Designing a nanobody against a Bradyrhizobium VbhA domain protein

How can a binder cover hydrophobic side chains while accommodating the charges beside them? This largely helical site on the antitoxin VbhA domain-containing protein from Bradyrhizobium mixes leucine, isoleucine and phenylalanine with arginine and aspartate. All structures and outcomes here are computed rather than measured, with each effect judged by comparing modelled interfaces.

Target sequence: MIGQEGQRPSSAHHYAERNLDNRIEQAKRRVEQGRRIIARQRKRIVDGSAAADLLETFEQSQTIFEEDLARLLRERDGR

Starting nanobody: DVQLQASGGGSVQAGGSLRLSCVASQNFGSDYLLGWYRQVPGSQRERVALIYLGYEHYAGSVEGRFTISRDNAKNSIYLQMNNLKPEDSAVYYCRAVDEYDYWGQGTQVTVSS

The two are predicted to dock like this:
């Protein structure tokens, strides 16, 4: 049993790799967009034009987004 | 300048359902925070449900009973309210947030026991 060079990647295997790349790209955009929104809300609270309770919700969502990206990157890197 | 119009309120018996609609004068980007808030006389406006970047958040008192959604083709956000309780009675307001904070004028929901 010398080589198990299954050189023909299956359609499902190739599709799953592209799917993971797409999920990583979406997660990256969500993280970046969330960071920008948090920066705007912090400025608006300093300016007195926004309620602080919205900032907590944005920050809780951001933690979830960043954990999701980290998980996806570990999945890519562990394969 | 975005204008929001909320509708769909009314009177219903406890256990009933209502669907609120909020129509915007222009399309929202996917990065808007969209939400529903409610207020009873003499209290501050409280957050009921939000949708933000594909993430949904609900107040504990409505979780499992209410569902927020959006329809970009109709420039609309919705609140499906099921298993309504008398304590859900309030004026409901929709909200959209980007660089500016936009509010609808509200729609009354009255739930009788």
């Amino acid at each position: 049993m010398i080589g198990q060079e299954g050189q023909r990647p299956s359609s499902a295997h190739h599709y799953a790799e592209r799917n993971l790349d797409n999920r990583i790209e979406q997660a990256k955009r969500r993280v970046e967009q969330g960071r920008r929104i948090i920066a705007r809300q912090r400025k608006r609270i300093v300016d007195g034009s926004a309620a602080a309770d919205l900032l907590e919700t944005f920050e809780q969502s951001q933690t979830i987004f960043e954990e999701d990206l980290a998980r996806l990157l570990r999945e890519r890197d562990g394969r | 300048d975005v204008q929001l119009q909320a509708s769909g309120g009314g009177s219903v018996q406890a256990g009933g359902s209502l669907r609120l609609s909020c129509v915007a004068s222009q399309n929202f980007g996917s990065d808007y925070l969209l939400g529903w808030y409610r207020q009873v006389p003499g209290s501050q406006r409280e957050r009921v449900a939000l949708i933000y970047l594909g993430y949904e958040h609900y107040a504990g008192s409505v979780e499992g009973r209410f569902t927020i959604s959006r329809d970009n083709a109709k420039n609309s956000i919705y609140l499906q309210m099921n298993n309504l309780k008398p304590e859900d009675s309030a004026v409901y307001y929709c909200r959209a947030v980007d660089e500016y904070d936009y509010w609808g004028q509200g729609t009354q929901v009255t739930v009788s026991s």

Numbering runs sequentially along each chain, without an antibody scheme. Residues belong to the binder unless marked as the target's. Each candidate makes one change to the incumbent, the best design so far.

1. What does L53→K do in the binding loop CDR2? Prediction: The modelled interaction gets weaker. Leucine rests against target R30, Q33, I37 and F65, and its backbone hydrogen-bonds to target R30. The lysine candidate cannot be placed reliably, so repulsion from that arginine is only a possible explanation.

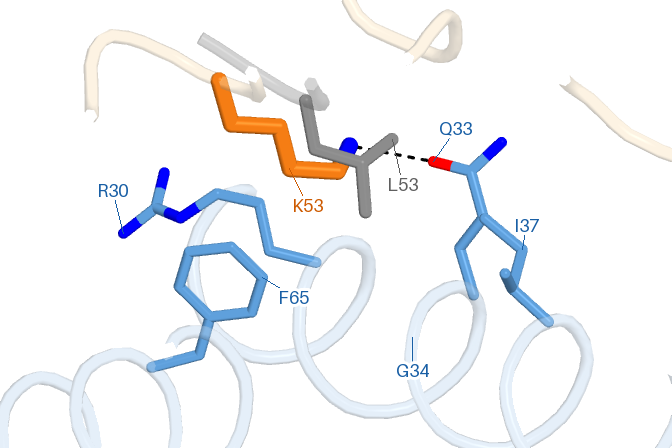
L53→K beside target R30, Q33, I37 and F65, with the old side chain gray, the new one orange and target residues blue. Throughout, dashed lines are the polar contacts of just the one model drawn; the text counts only contacts that most of the models share.

2. How does D98→G in CDR3 fare? Prediction: Expected binding is about the same, so the incumbent stays. A salt bridge to target R40 and a backbone hydrogen bond to target R44 disappear. The binder shifts and forms a backbone hydrogen bond to target Q41, which may compensate.

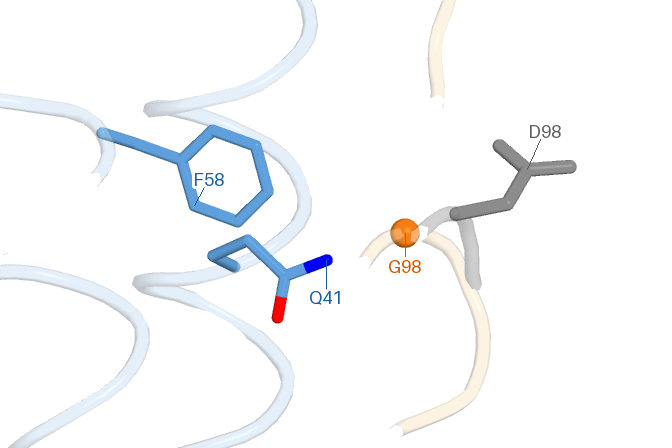
D98→G near target Q41 and F58, with the old binder overlaid on the new pose.

3. What follows from L53→D? Prediction: This is a far poorer predicted binder. No dependable binding arrangement emerges. A short, charged side chain probably cannot replace leucine against target I37 and F65, even with the positive target R30 nearby.

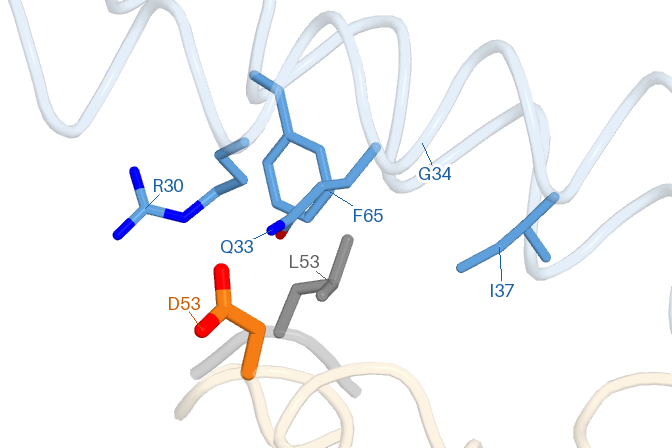
L53→D overlaid on the earlier pose, beside target R30, Q33, I37 and F65.

4. What about E99→F in CDR3? Prediction: Computed binding hardly moves, and the change is not kept. Glutamate only grazes target R40 and R44, whereas phenylalanine lies against the latter. The pose shifts and D98 loses its backbone hydrogen bond to target R44, perhaps cancelling the gain.

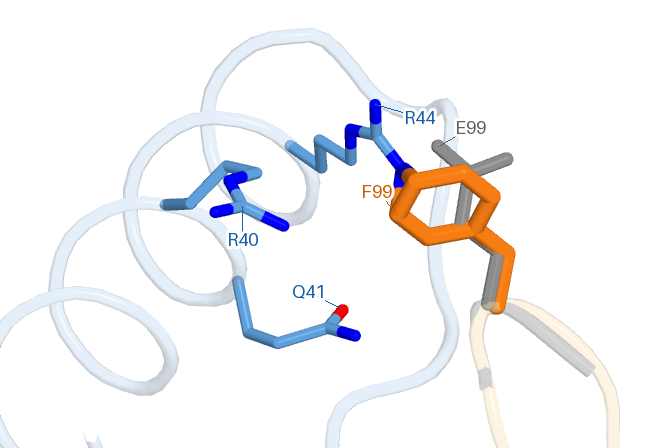
E99→F near target R40, Q41 and R44, with the old binder overlaid on the new pose.

5. How does V97→G affect CDR3? Prediction: The modelled interaction gets much stronger, and this candidate becomes the incumbent. Valine brushes target Q41 and R44; in a shifted pose, glycine brushes target L54 and F58. R95 gains a hydrogen bond to target T57, E99 meets target R44 and D101 meets target L54, although D98 loses its backbone bond to target R44. Removing the branched side chain may let the surrounding loop settle.

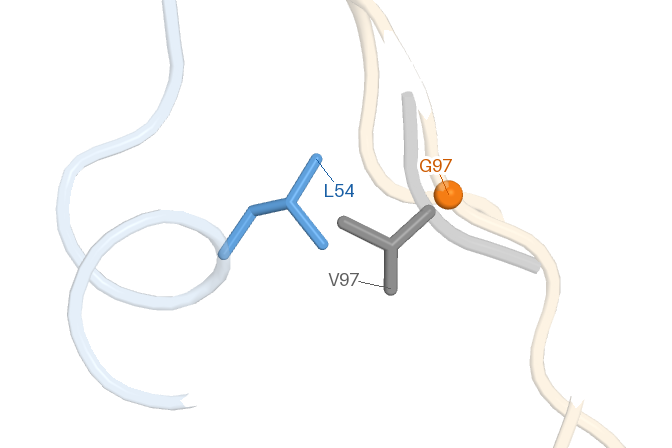
V97→G near target L54, with the old binder overlaid on the new pose.

6. What does G97→A do? Prediction: Expected binding holds level, and glycine stays. The added methyl group reaches target L54, while R47 and Y55 gain hydrogen bonds to target T57 and D68, respectively. Possibly offsetting this, L53 parts from target I37, R95 loses its bond to target T57, and E99 stops packing against target R44.

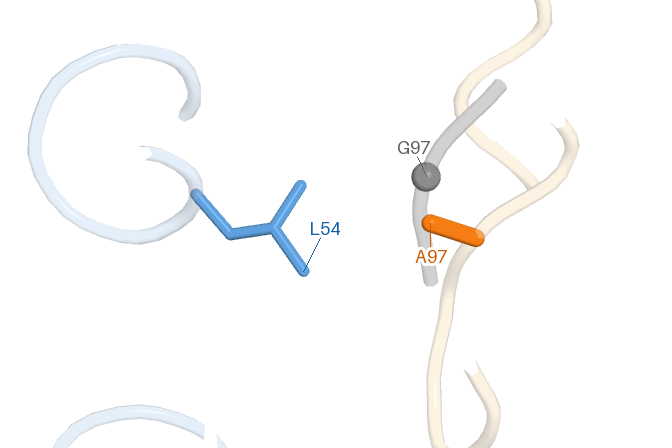
G97→A beside target L54.

7. How does L53→F fare? Prediction: Modelled binding is much weaker. The ring still meets target R30, Q33 and F65, but the contact with target I37 and the backbone hydrogen bond to target R30 are gone. Together with the charged substitutions, this suggests that leucine's shape matters as well as its hydrophobicity.

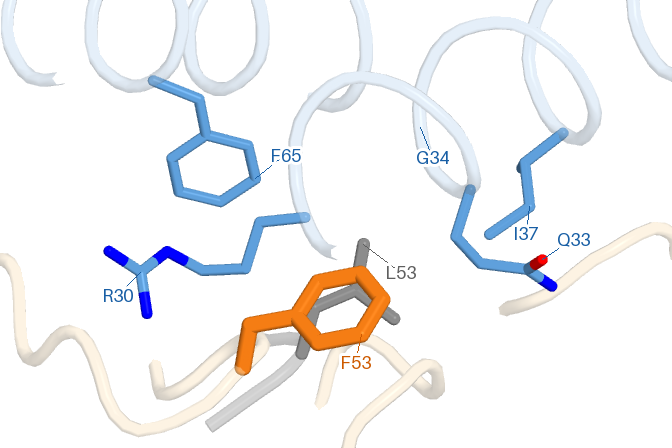
L53→F among target R30, Q33, G34, I37 and F65.

8. What happens with G97→S? Prediction: The result is a much poorer predicted binder. Serine contacts target L54, H57 gains a hydrogen bond to target S61, and R47 takes over the bond to target T57 as R95 pairs with target D53. These contacts do not explain the drop. Since alanine is tolerated, the cost may lie in placing a hydroxyl against a hydrophobic surface.

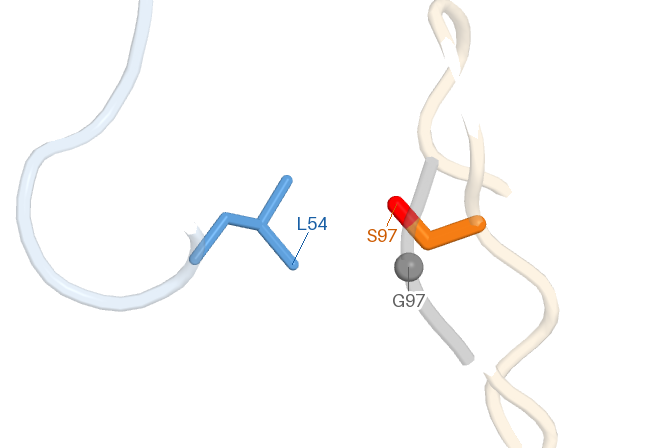
G97→S beside target L54.

9. What about H57→M in CDR2? Prediction: Computed binding is stronger, and the change joins G97 in the incumbent. Histidine lies against target I64; methionine spans target S61 and I64, and Y55 gains contact with target D68. A flexible, nonpolar chain probably follows this helix surface more closely than the polar ring.

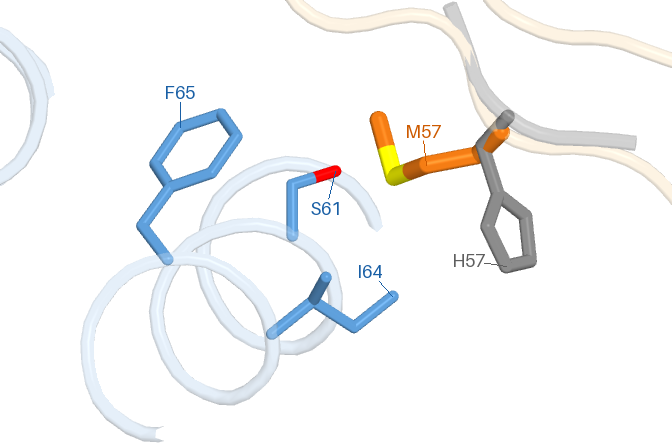
H57→M beside target S61, I64 and F65.

10. What does D98→G do in this incumbent? Prediction: The modelled interaction is essentially unchanged, so aspartate remains. Either residue only skims target Q41, R44, L54 and F58. R95 trades its bond to target T57 for a salt bridge with target D53, while D101 leaves target L54 and approaches the like charge of target D53. These effects may balance.

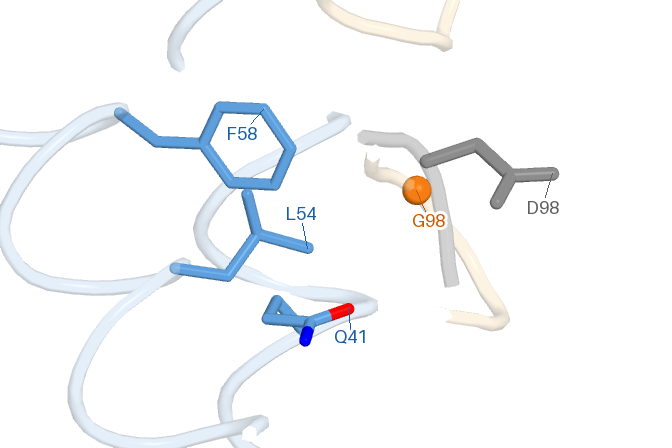
D98→G near target Q41, L54 and F58.

11. How does D101→L in CDR3 turn out? Prediction: Expected binding is far weaker. Aspartate sits against target L54, yet the more hydrophobic leucine scarcely reaches it. The binder shifts, separating D31 from target I37 and Y55 from target R30 and D68. Aspartate may help hold an orientation that serves the other loops.

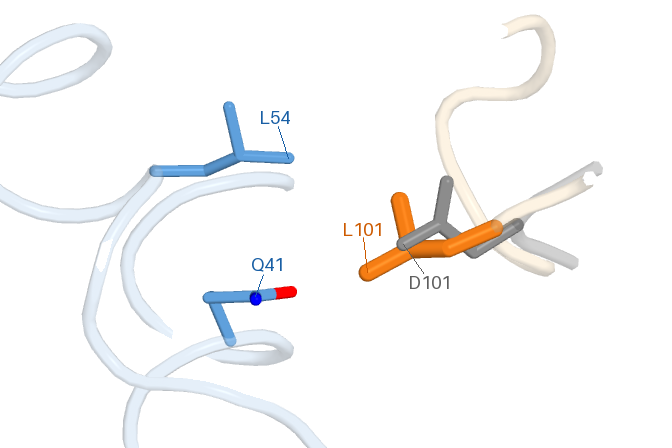
D101→L near target Q41 and L54, with the old binder overlaid on the new pose.

12. What follows from D31→E in CDR1? Prediction: This is an equally good predicted binder, and the incumbent stands. Both acids hydrogen-bond to target Q33, lean on target I37 and form a salt bridge with target R40. The site apparently accommodates either length.

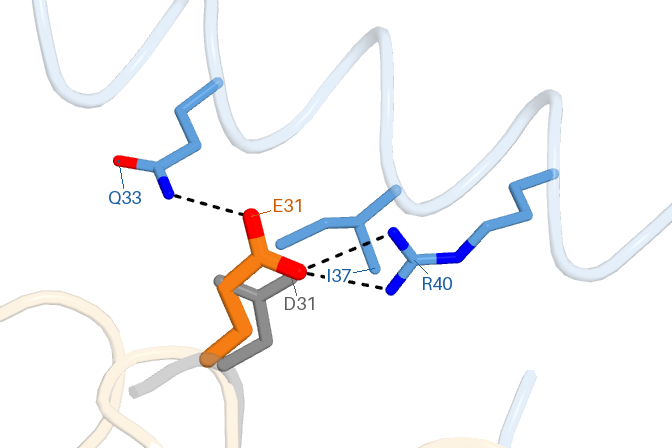
D31→E beside target Q33, I37 and R40.

13. What happens with E99→D? Prediction: Computed binding stays much the same, and glutamate is retained. The shorter acid keeps the packing against target R44, adding salt bridges to target R40 and R44 and a hydrogen bond to target Q41. The contacts do not explain the lack of gain, though charged pairs often barely repay the cost of shedding water.

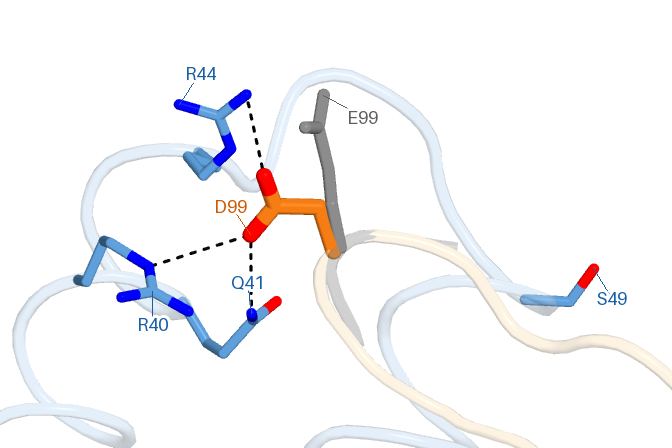
E99→D near target R40, Q41, R44 and S49.

14. What does Y100→N do in CDR3? Prediction: Little changes in the modelled interaction, so tyrosine stays. Both residues make only glancing contact with target S49 and L54, suggesting that the ring contributes little to the interface.

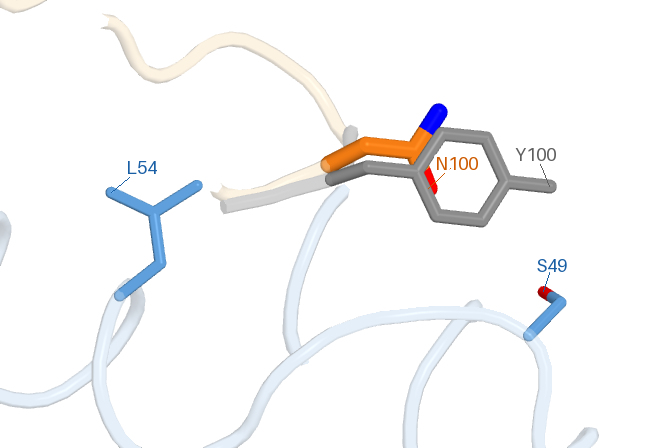
Y100→N near target S49 and L54.

15. How does R95→H in CDR3 fare? Prediction: Expected binding is comparable, and arginine is kept. The hydrogen bond to target T57 goes, and histidine only grazes target L54. In possible compensation, E99 and Y100 settle against target A50, and E99 makes a backbone-to-backbone hydrogen bond with target A51.

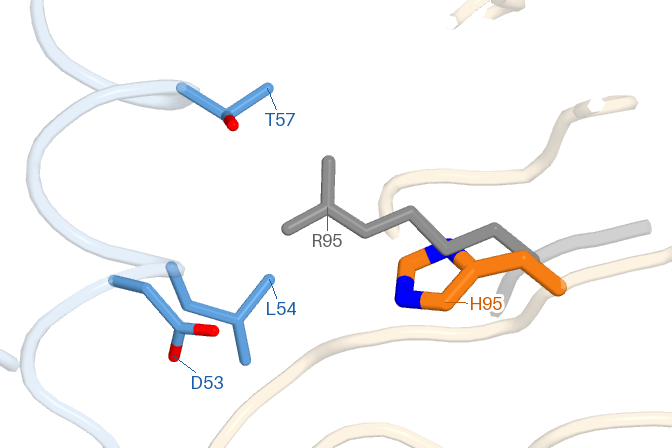
R95→H near target D53, L54 and T57.

16. What about R95→E? Prediction: The modelled interaction gets far weaker. The bond to target T57 again goes, as does the packing of Y55 against target D68 and D101 against target L54, although D98 gains a salt bridge to target R40. Because histidine is tolerated, a negative charge near target D53 is a likelier cause than the missing bond.

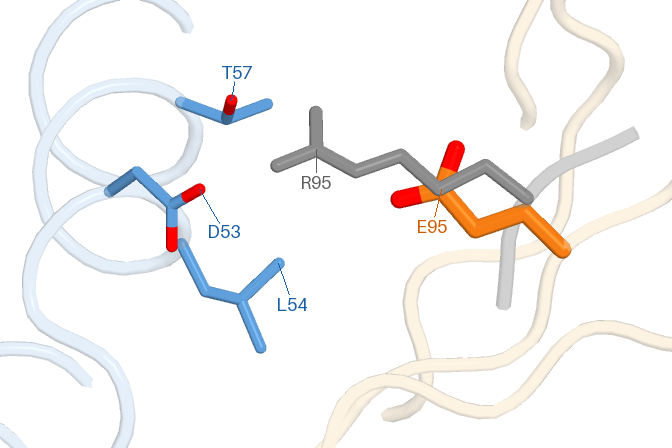
R95→E near target D53, L54 and T57.

17. What follows from Y100→W? Prediction: It is neither a better nor a poorer predicted binder, and the incumbent remains. Tryptophan, like tyrosine and asparagine, merely skirts target S49 and L54, consistent with a position on the rim.

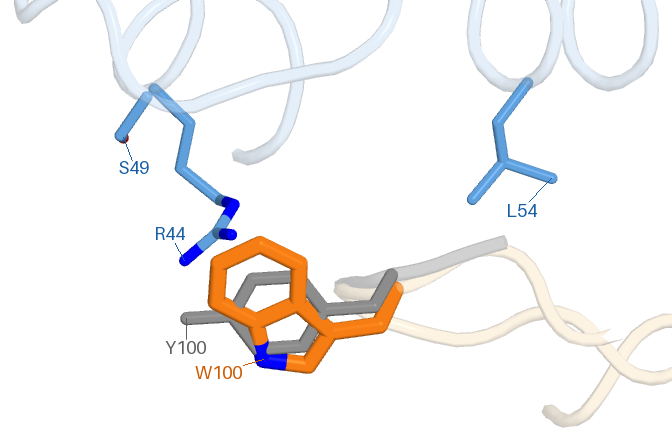
Y100→W near target R44, S49 and L54.

18. How does Y52→L in CDR2 turn out? Prediction: Modelled binding is stronger, making this the incumbent. Tyrosine contacts target I37, F58, S61 and F65, while leucine keeps only the phenylalanines. R47 gains a hydrogen bond to target Q60, D98 pairs with target R40, and R95 exchanges its bond to target T57 for a salt bridge with target D53. The smaller side chain may preserve hydrophobic packing while letting these polar partners meet.

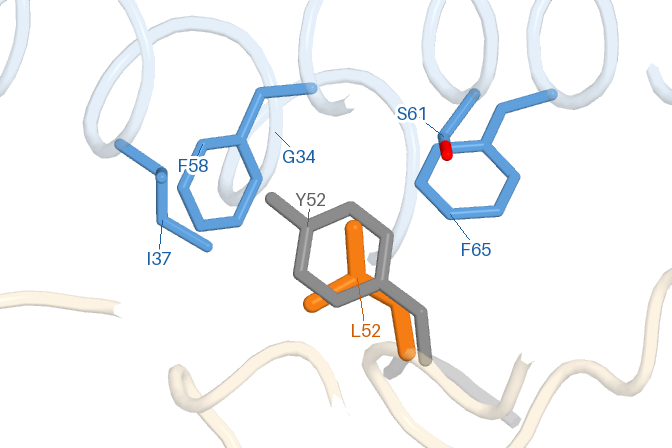
Y52→L among target G34, I37, F58, S61 and F65.

The best design overall combines V97→G, H57→M and Y52→L. Its predicted binding is far stronger than that of the starting nanobody, and its interface is modelled with confidence.

Final nanobody: DVQLQASGGGSVQAGGSLRLSCVASQNFGSDYLLGWYRQVPGSQRERVALILLGYEMYAGSVEGRFTISRDNAKNSIYLQMNNLKPEDSAVYYCRAGDEYDYWGQGTQVTVSS

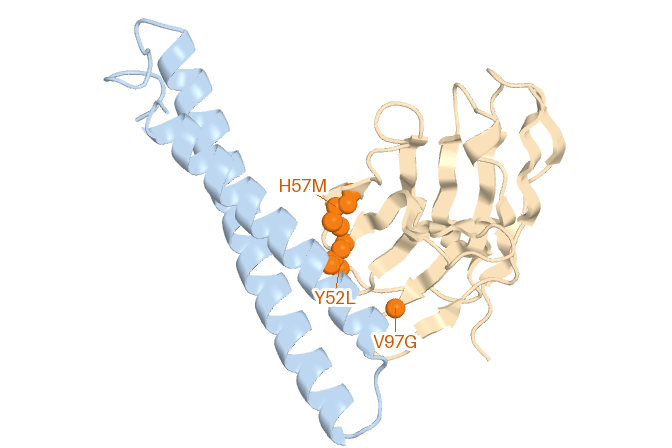
The whole final complex, with the target pale blue, the binder pale orange and side chains that differ from the start as orange spheres.

What does this target want from a binder? The predictions favor a largely hydrophobic CDR2: L52 against target F58 and F65, L53 against target R30, Q33 and I37, and M57 along target S61, I64 and F65. L33 and Y55 extend this surface, though neither is varied. Around it, an acid of either length at position 31 pairs with target R40, D98 with target R40 and R44, and R95 with target D53.

In CDR3, the predictions favor glycine or alanine at 97, arginine or histidine at 95, and aspartate at 101, while positions 98 to 100 tolerate the changes tried. They argue against lysine, aspartate or phenylalanine at binder position 53, valine or serine at 97, glutamate at 95 and leucine at 101.